# Fitting a minibinder to an integron cassette protein

A tyrosine on one of the target's strands offers a binder two things at once: an aromatic ring to lean against and polar atoms for hydrogen bonding. It belongs to a putative integron gene cassette protein from an uncultured bacterium, and the binder facing it is 85 residues long.

Target sequence: MHFRIEYVGSIRGEGYVFARQVQLGHFDFPENPALGGIPIKPHLSQPRVLLADGSPDLNVFAFHLAMHSDTAKLSVGQVVELSGECA

Starting binder: GATLTVRVVDGQLIAVGPEEAAKSIKFNLLLLMAEAESDEEFEKEVVDYIKEFEKEANIKVYAEVDGKEVSWEEFAKALAEALNQ

Co-folded model of the target and the binder:
Amino acid sequence: MHFRIEYVGSIRGEGYVFARQVQLGHFDFPENPALGGIPIKPHLSQPRVLLADGSPDLNVFAFHLAMHSDTAKLSVGQVVELSGECA
Amino acid sequence: GATLTVRVVDGQLIAVGPEEAAKSIKFNLLLLMAEAESDEEFEKEVVDYIKEFEKEANIKVYAEVDGKEVSWEEFAKALAEALNQ
Repeated sequence: MHFRIEYVGSIRGEGYVFARQVQLGHFDFPENPALGGIPIKPHLSQPRVLLADGSPDLNVFAFHLAMHSDTAKLSVGQVVELSGECA
Repeated sequence: GATLTVRVVDGQLIAVGPEEAAKSIKFNLLLLMAEAESDEEFEKEVVDYIKEFEKEANIKVYAEVDGKEVSWEEFAKALAEALNQ
């Protein structure tokens, strides 16, 4: 599954990204996950973002980077692949 | 110094102030709400986060709901209600 990065940030020394799903449909969160080859934590969040009509936007996700320094390797607008091992 | 205002308007989270600080607070609040296991945890995390932010950035941050300045506890409750619909 591919995602477009909408924001790269950090909070309390932890790097994260908000990214929008590019392909429609369901995806499974893999083991030992990476986003664009960058290791991420095994933790997926779905922030409560609304569409223009006020309904929930279900295609935005928050990914936590394993290393804060990797925030420098990611840019808003970049398309990245979620990869890893099947359970 | 600088000031920043965070509002809930028509179910939307809006931050007005220095551009990078406003973006950071907006996305950090959305992340804290996504991560919180309860409304009580979210409220505590918001209060603690804003205190840390004001100290580190040397920016005074105000919370508004329906055009009125409110406590950060009250703001966190209003935000959770607005986005849980």

That tyrosine is Y16. In the starting design, the binder's helix 1 lies across it and the nearby target residues Y7, I11, F18 and H64. Helix 2 reaches the target's I11 and R12, while helix 3 meets the loop carrying R48 and L50.

All structures and binding outcomes here are computed, and none is measured. Each round mutates the best binder so far, the incumbent, and is judged against it.

## Helix 1 and the face beneath it

Round 1 looks at E35H, and the predicted call is sharply reduced binding. The binder's E35, on helix 1, hydrogen-bonds to the target's H43, S45 and H64. With histidine there, the complex has no reliable modelled arrangement. A flexible carboxylate can accept hydrogen bonds from several directions, which a shorter, stiffer, mostly neutral histidine probably cannot match.

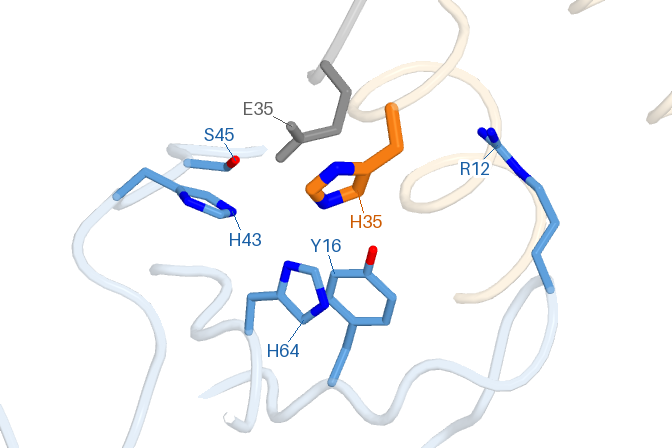
E35H near target H43, S45 and H64, with the old side chain in gray, the new one in orange and target residues in blue. Only one of the repeated predictions is pictured each time, with dashes for its possible hydrogen bonds; the discussion ignores those that don't recur across predictions.

Round 2 tries F27H, which is expected to bind far worse than the incumbent. The binder's F27 rests against the target's aromatic Y7 and F18, and the mutant cannot be placed with any certainty. Histidine keeps a flat ring but is smaller and more polar, which may be too costly with the rest of helix 1 as it stands.

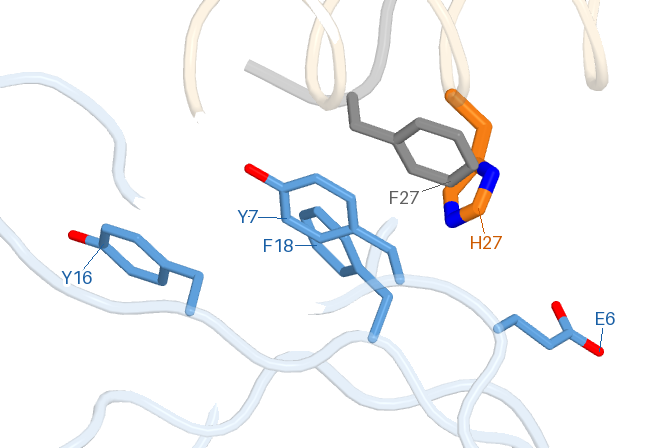
F27H beside target Y7, Y16 and F18.

Round 3 pairs L30H with E35N, for a steep decline in predicted affinity. The binder's L30 gives up a greasy side chain that touches target F18, while position 35 loses both length and charge beside the target's histidines. No dependable binding mode emerges. Either mutation could be responsible, or both.

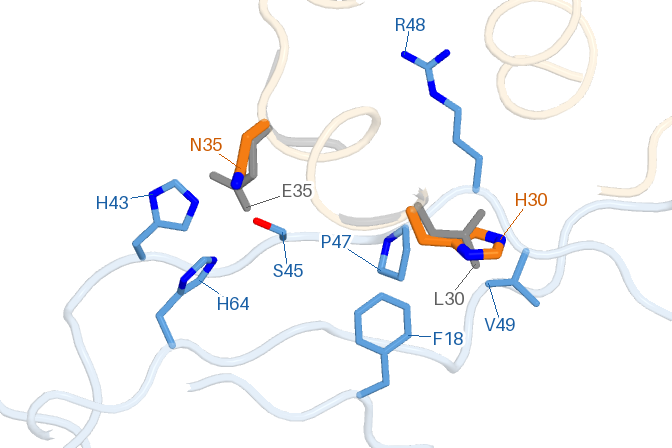
L30H and E35N, laid onto the earlier design's pose, near target F18, H43, S45 and H64.

Round 4 puts L32K and E45D on the target, with severe impairment the predicted result. In the incumbent, L32 touches target I11, and E45 on helix 2 forms a salt bridge with target R12. The mutant's position is unresolved. Lysine brings charge to a hydrophobic contact and aspartate shortens the reach toward the arginine, but their effects cannot be separated.

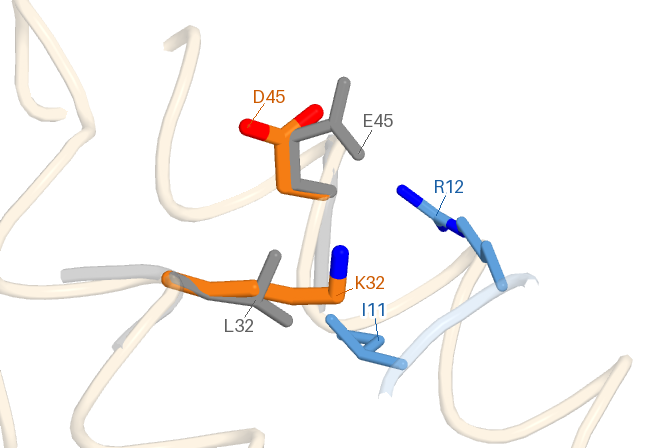
L32K and E45D, laid onto the earlier design's pose, beside target I11 and R12.

## Around the target's Y16

Round 5 makes the double mutant N28A and M33F, and predicted binding is diminished. The binder's N28 touches target I11 and Y16 and hydrogen-bonds to Y16, including through a backbone contact. Alanine keeps only the I11 contact. Phenylalanine at 33 merely grazes target R48, where methionine rested against it.

The changes spread along helix 1: L30 trades target F18 for R48 and V49, L31 leaves H64, and L32 leaves I11. This suggests a shifted helix, though neither mutation can be singled out.

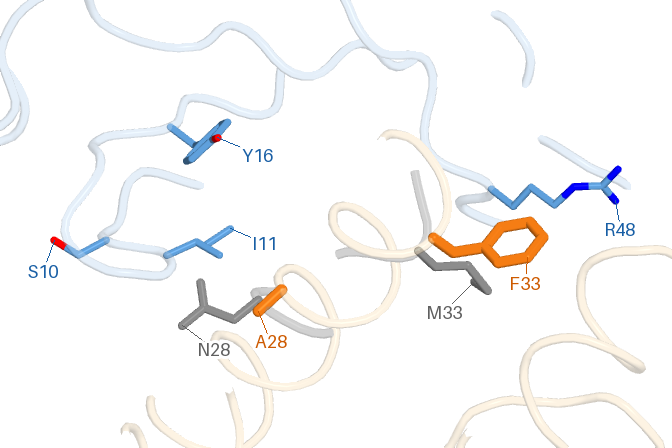
N28A and M33F with target I11, Y16 and R48.

In round 6, modelled affinity following N28D turns out essentially unchanged. Aspartate has nearly the shape of asparagine, and it keeps the hydrogen bonds to target Y16 and the contact with I11. It no longer nestles against Y16, while the binder's S24 gains a hydrogen bond to target Y7. The incumbent stays.

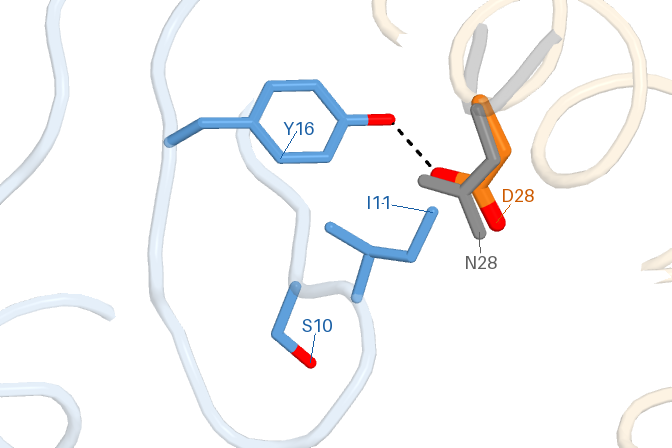
N28D beside target S10, I11 and Y16.

Round 7 looks at N28S, and the predicted call is weaker binding. Serine still touches target I11 but loses the hydrogen bonds to Y16. Binder L30 and L31 both leave target F18, and L31 swaps H64 for I11. Taken with alanine and aspartate, this suggests that position 28 needs a polar group with enough reach to secure Y16 and keep the helix seated.

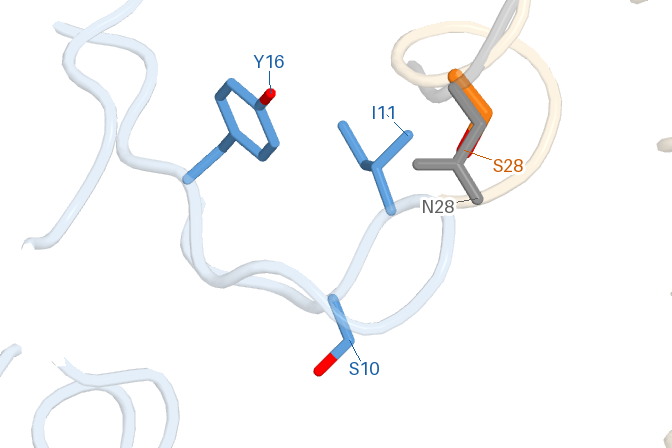
N28S beside target S10, I11 and Y16.

Round 8 combines F27H and N28D, and relative to the incumbent the pair is predicted to bind better. H27 keeps phenylalanine's contacts with target Y7 and F18 and adds Y16, while D28 preserves the hydrogen bonds to Y16. Further along, the binder's E35 lets go of target H43 and settles against H64. Both mutations carry forward.

Alone, F27H is predicted to be very damaging and N28D neutral, so the gain belongs to the combination. Perhaps the neighbouring acid helps orient the histidine or favors its charged form, but the contacts do not establish that.

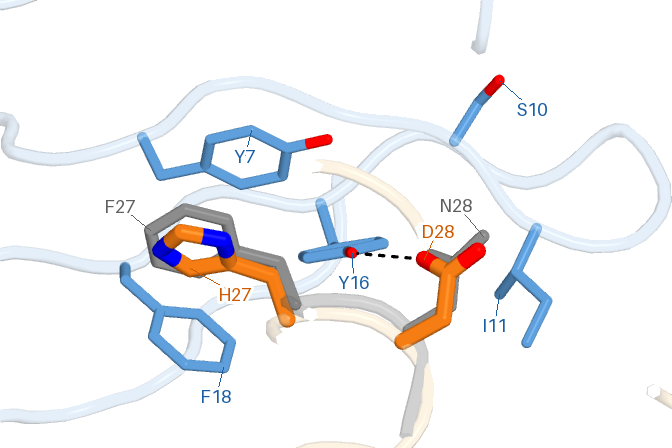
F27H and N28D with target Y7, I11, Y16 and F18.

## The periphery and the target's R48 loop

Round 9 tests A36S, and predicted affinity shows no real departure from the incumbent. Position 36 lies in the binder loop just after helix 1, where neither alanine nor serine has a lasting contact with the target. The added hydroxyl apparently finds no partner there, and it is not kept.

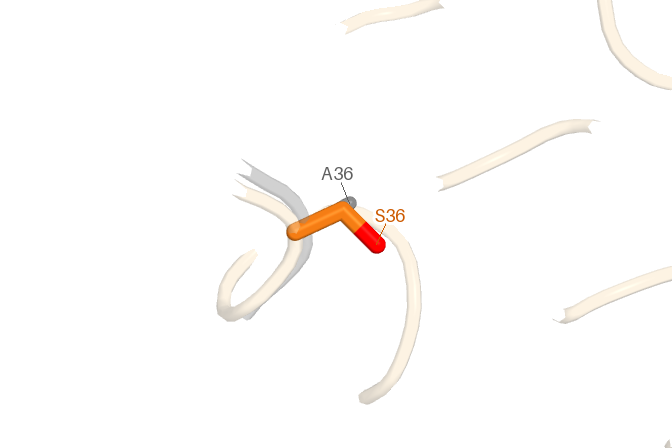
A36S, with no target residue close enough to draw.

Round 10 sets A36S and E41A against the target: a predicted wash. Position 41 is on the binder's helix 2, and neither site consistently touches the target before or after mutation. The salt bridge from binder E45 to target R12 disappears with no evident cost, hinting that it is dispensable here. The incumbent is unchanged.

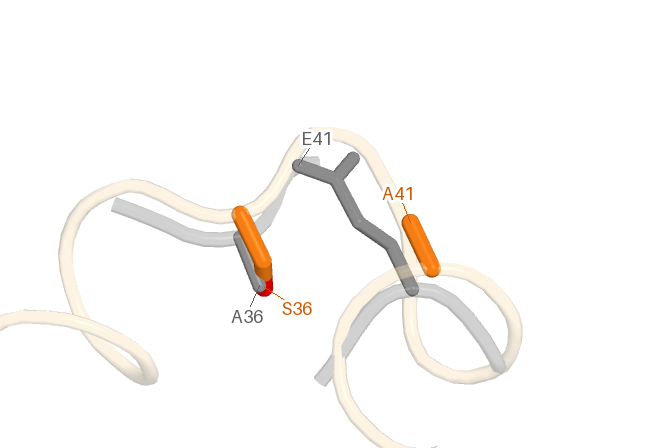
A36S and E41A, with no target residue close enough to draw.

Round 11 makes mutant W72Y, and predicted binding is preserved. This swaps one aromatic for a smaller one on helix 3, with neither engaging the target. Elsewhere, binder L83 loses its backbone hydrogen bond to target R48 and its contact with L50, while binder Q12 picks up L50. These shifts may offset one another, and the mutation is not adopted.

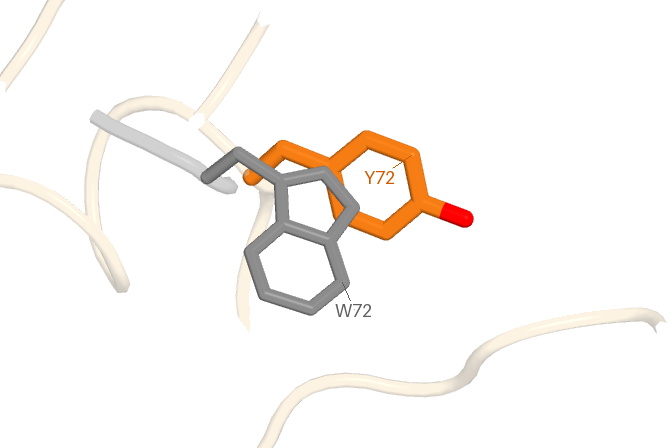
W72Y, with no target residue close enough to draw.

In round 12, computed affinity following M33K turns out higher, making this the new incumbent. Methionine on helix 1 lies against target R48, whereas lysine makes no persistent target contact. The binder's terminal Q85 gains a backbone hydrogen bond to R48, and L83 loses target L50. One reading is that lysine, which prefers water and shares arginine's charge, turns aside and lets the binder's tail engage R48.

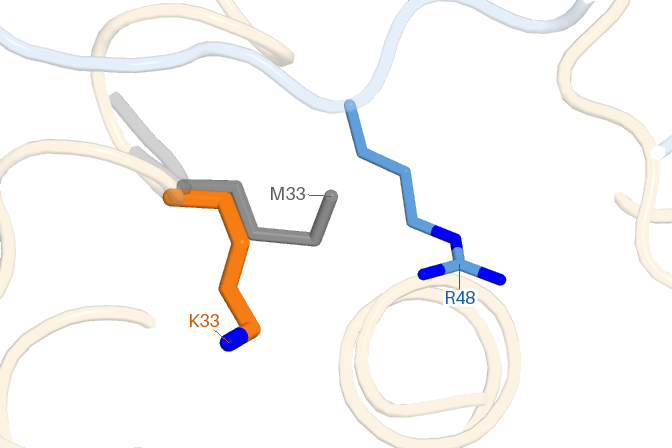
M33K near target R48.

Round 13 looks at E81K, and the predicted call is no appreciable effect on binding. The mutation reverses a charge on helix 3, but neither side chain holds on to the target. The site is presumably too far from the target's charges to matter, and E81 stays.

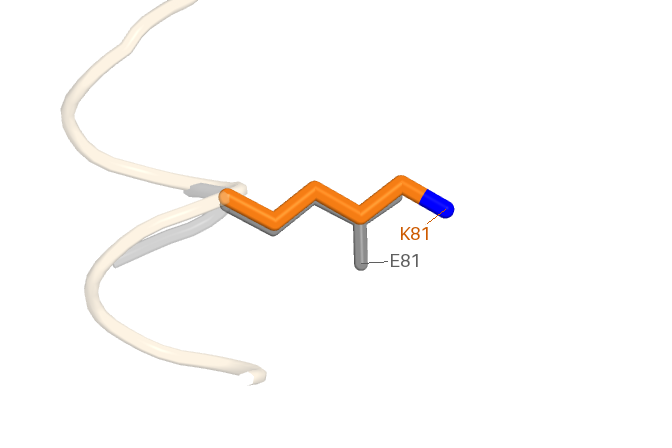
E81K, with no target residue close enough to draw.

## Helix 1 and its supporting helices

Round 14 joins A34P to W72Y, and the pair is expected to bind far worse than the incumbent. The binder's small A34 fits against target P47, while position 72 is off the interface. The mutant has no trustworthy placement. Since W72Y alone is tolerated in round 11, proline is the likelier cause: it lacks the backbone NH that a helix uses and could distort helix 1 right beside E35.

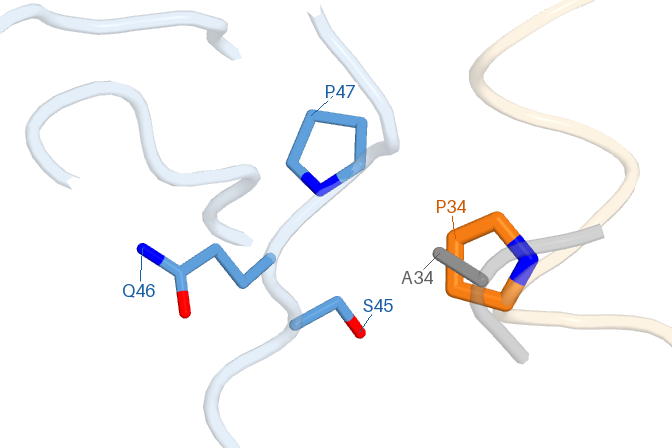
A34P beside target S45, Q46 and P47.

Round 15 returns to A36S, now with K33 present, and predicted affinity stays level with the incumbent. Like alanine, serine makes no sustained target contact from this loop. The result agrees with round 9, and alanine remains.

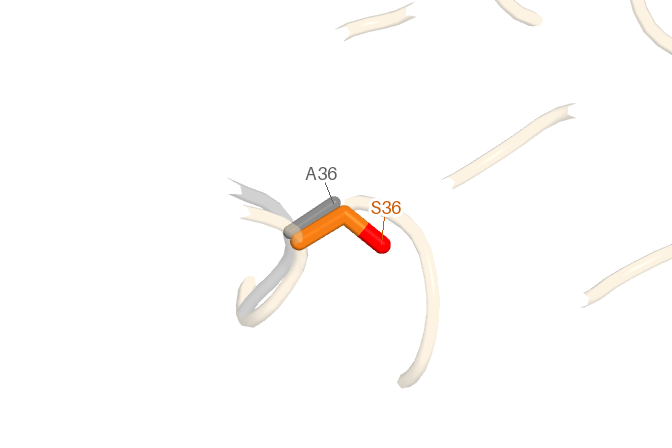
The A36S substitution, with no target residue near enough to show.

Round 16 brings E41A and W72Y to the target together, a predicted improvement, and both carry forward. Neither position has a stable target contact before or after, so the contacts do not explain the gain. Alanine favors helices and tyrosine is less bulky than tryptophan, so the binder's own fold may benefit. Each has appeared in a neutral round on an earlier incumbent, and neither can take the credit alone.

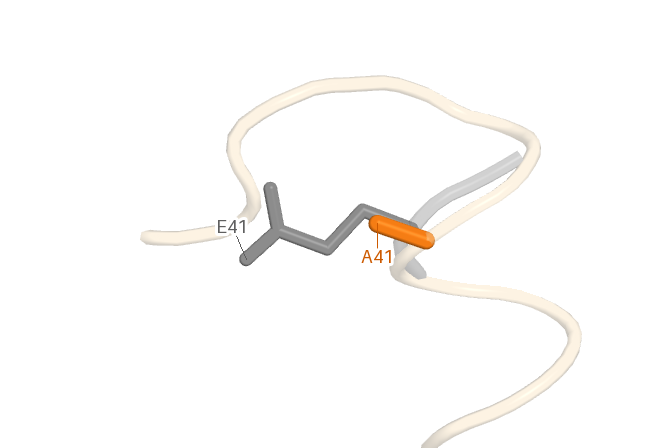
E41A, with no target residue close enough to draw.

Round 17 makes the double mutant H27V and E35H, and predicted binding is greatly diminished. Valine removes the ring that meets target Y7, Y16 and F18, and it is a poor helix former. Histidine replaces the glutamate that hydrogen-bonds to target S45 and H64. No convincing complex results. E35H alone is already predicted to be very damaging in round 1, so valine's share is unknown.

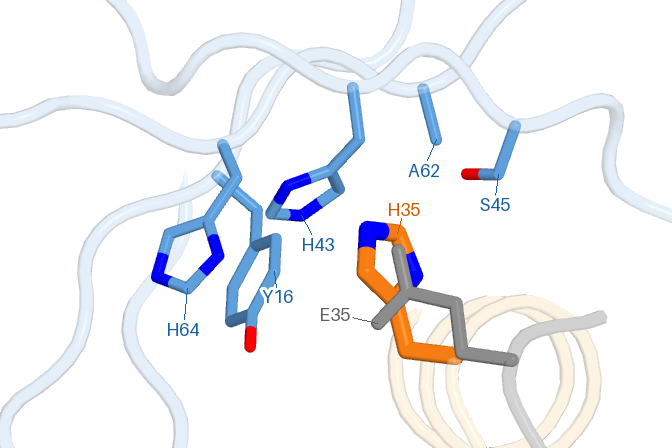
E35H near target H43, S45 and H64.

## What the target wants

The best design is the one from round 16, carrying F27H, N28D, M33K, E41A and W72Y. It is predicted to bind far better than the start, with a confidently modelled interface.

Final binder: GATLTVRVVDGQLIAVGPEEAAKSIKHDLLLLKAEAESDEAFEKEVVDYIKEFEKEANIKVYAEVDGKEVSYEEFAKALAEALNQ

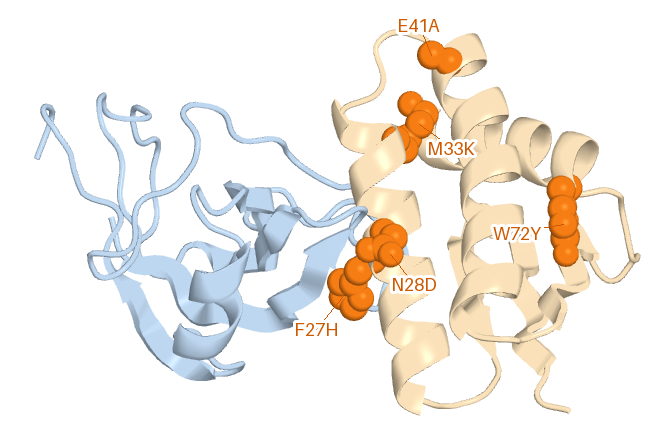
The whole final complex, with the target pale blue, the binder pale orange and side chains that differ from the start as orange spheres.

The predictions favor an interface carried by helix 1. Binder position 35 suits a glutamate reaching target S45 and H64. Position 28 suits aspartate or asparagine, hydrogen-bonded to target Y16. Position 27 suits a flat ring against target Y7 and F18, with histidine favored only alongside D28.

Around these, the best design keeps binder leucines 30, 31 and 32 over the target's F18, Y16 and I11, and a small alanine at 34 against P47, though none is tested alone. On helix 2, Y49 touches target I11 while E45 and E52 pair with R12. Near target R48, the predictions prefer lysine to methionine at 33, with binder L83 and Q85 supplying the contacts.

They argue against replacing E35 with histidine or shrinking position 28. Less directly, they also discourage proline at 34 and polar or charged replacements for the interface leucines.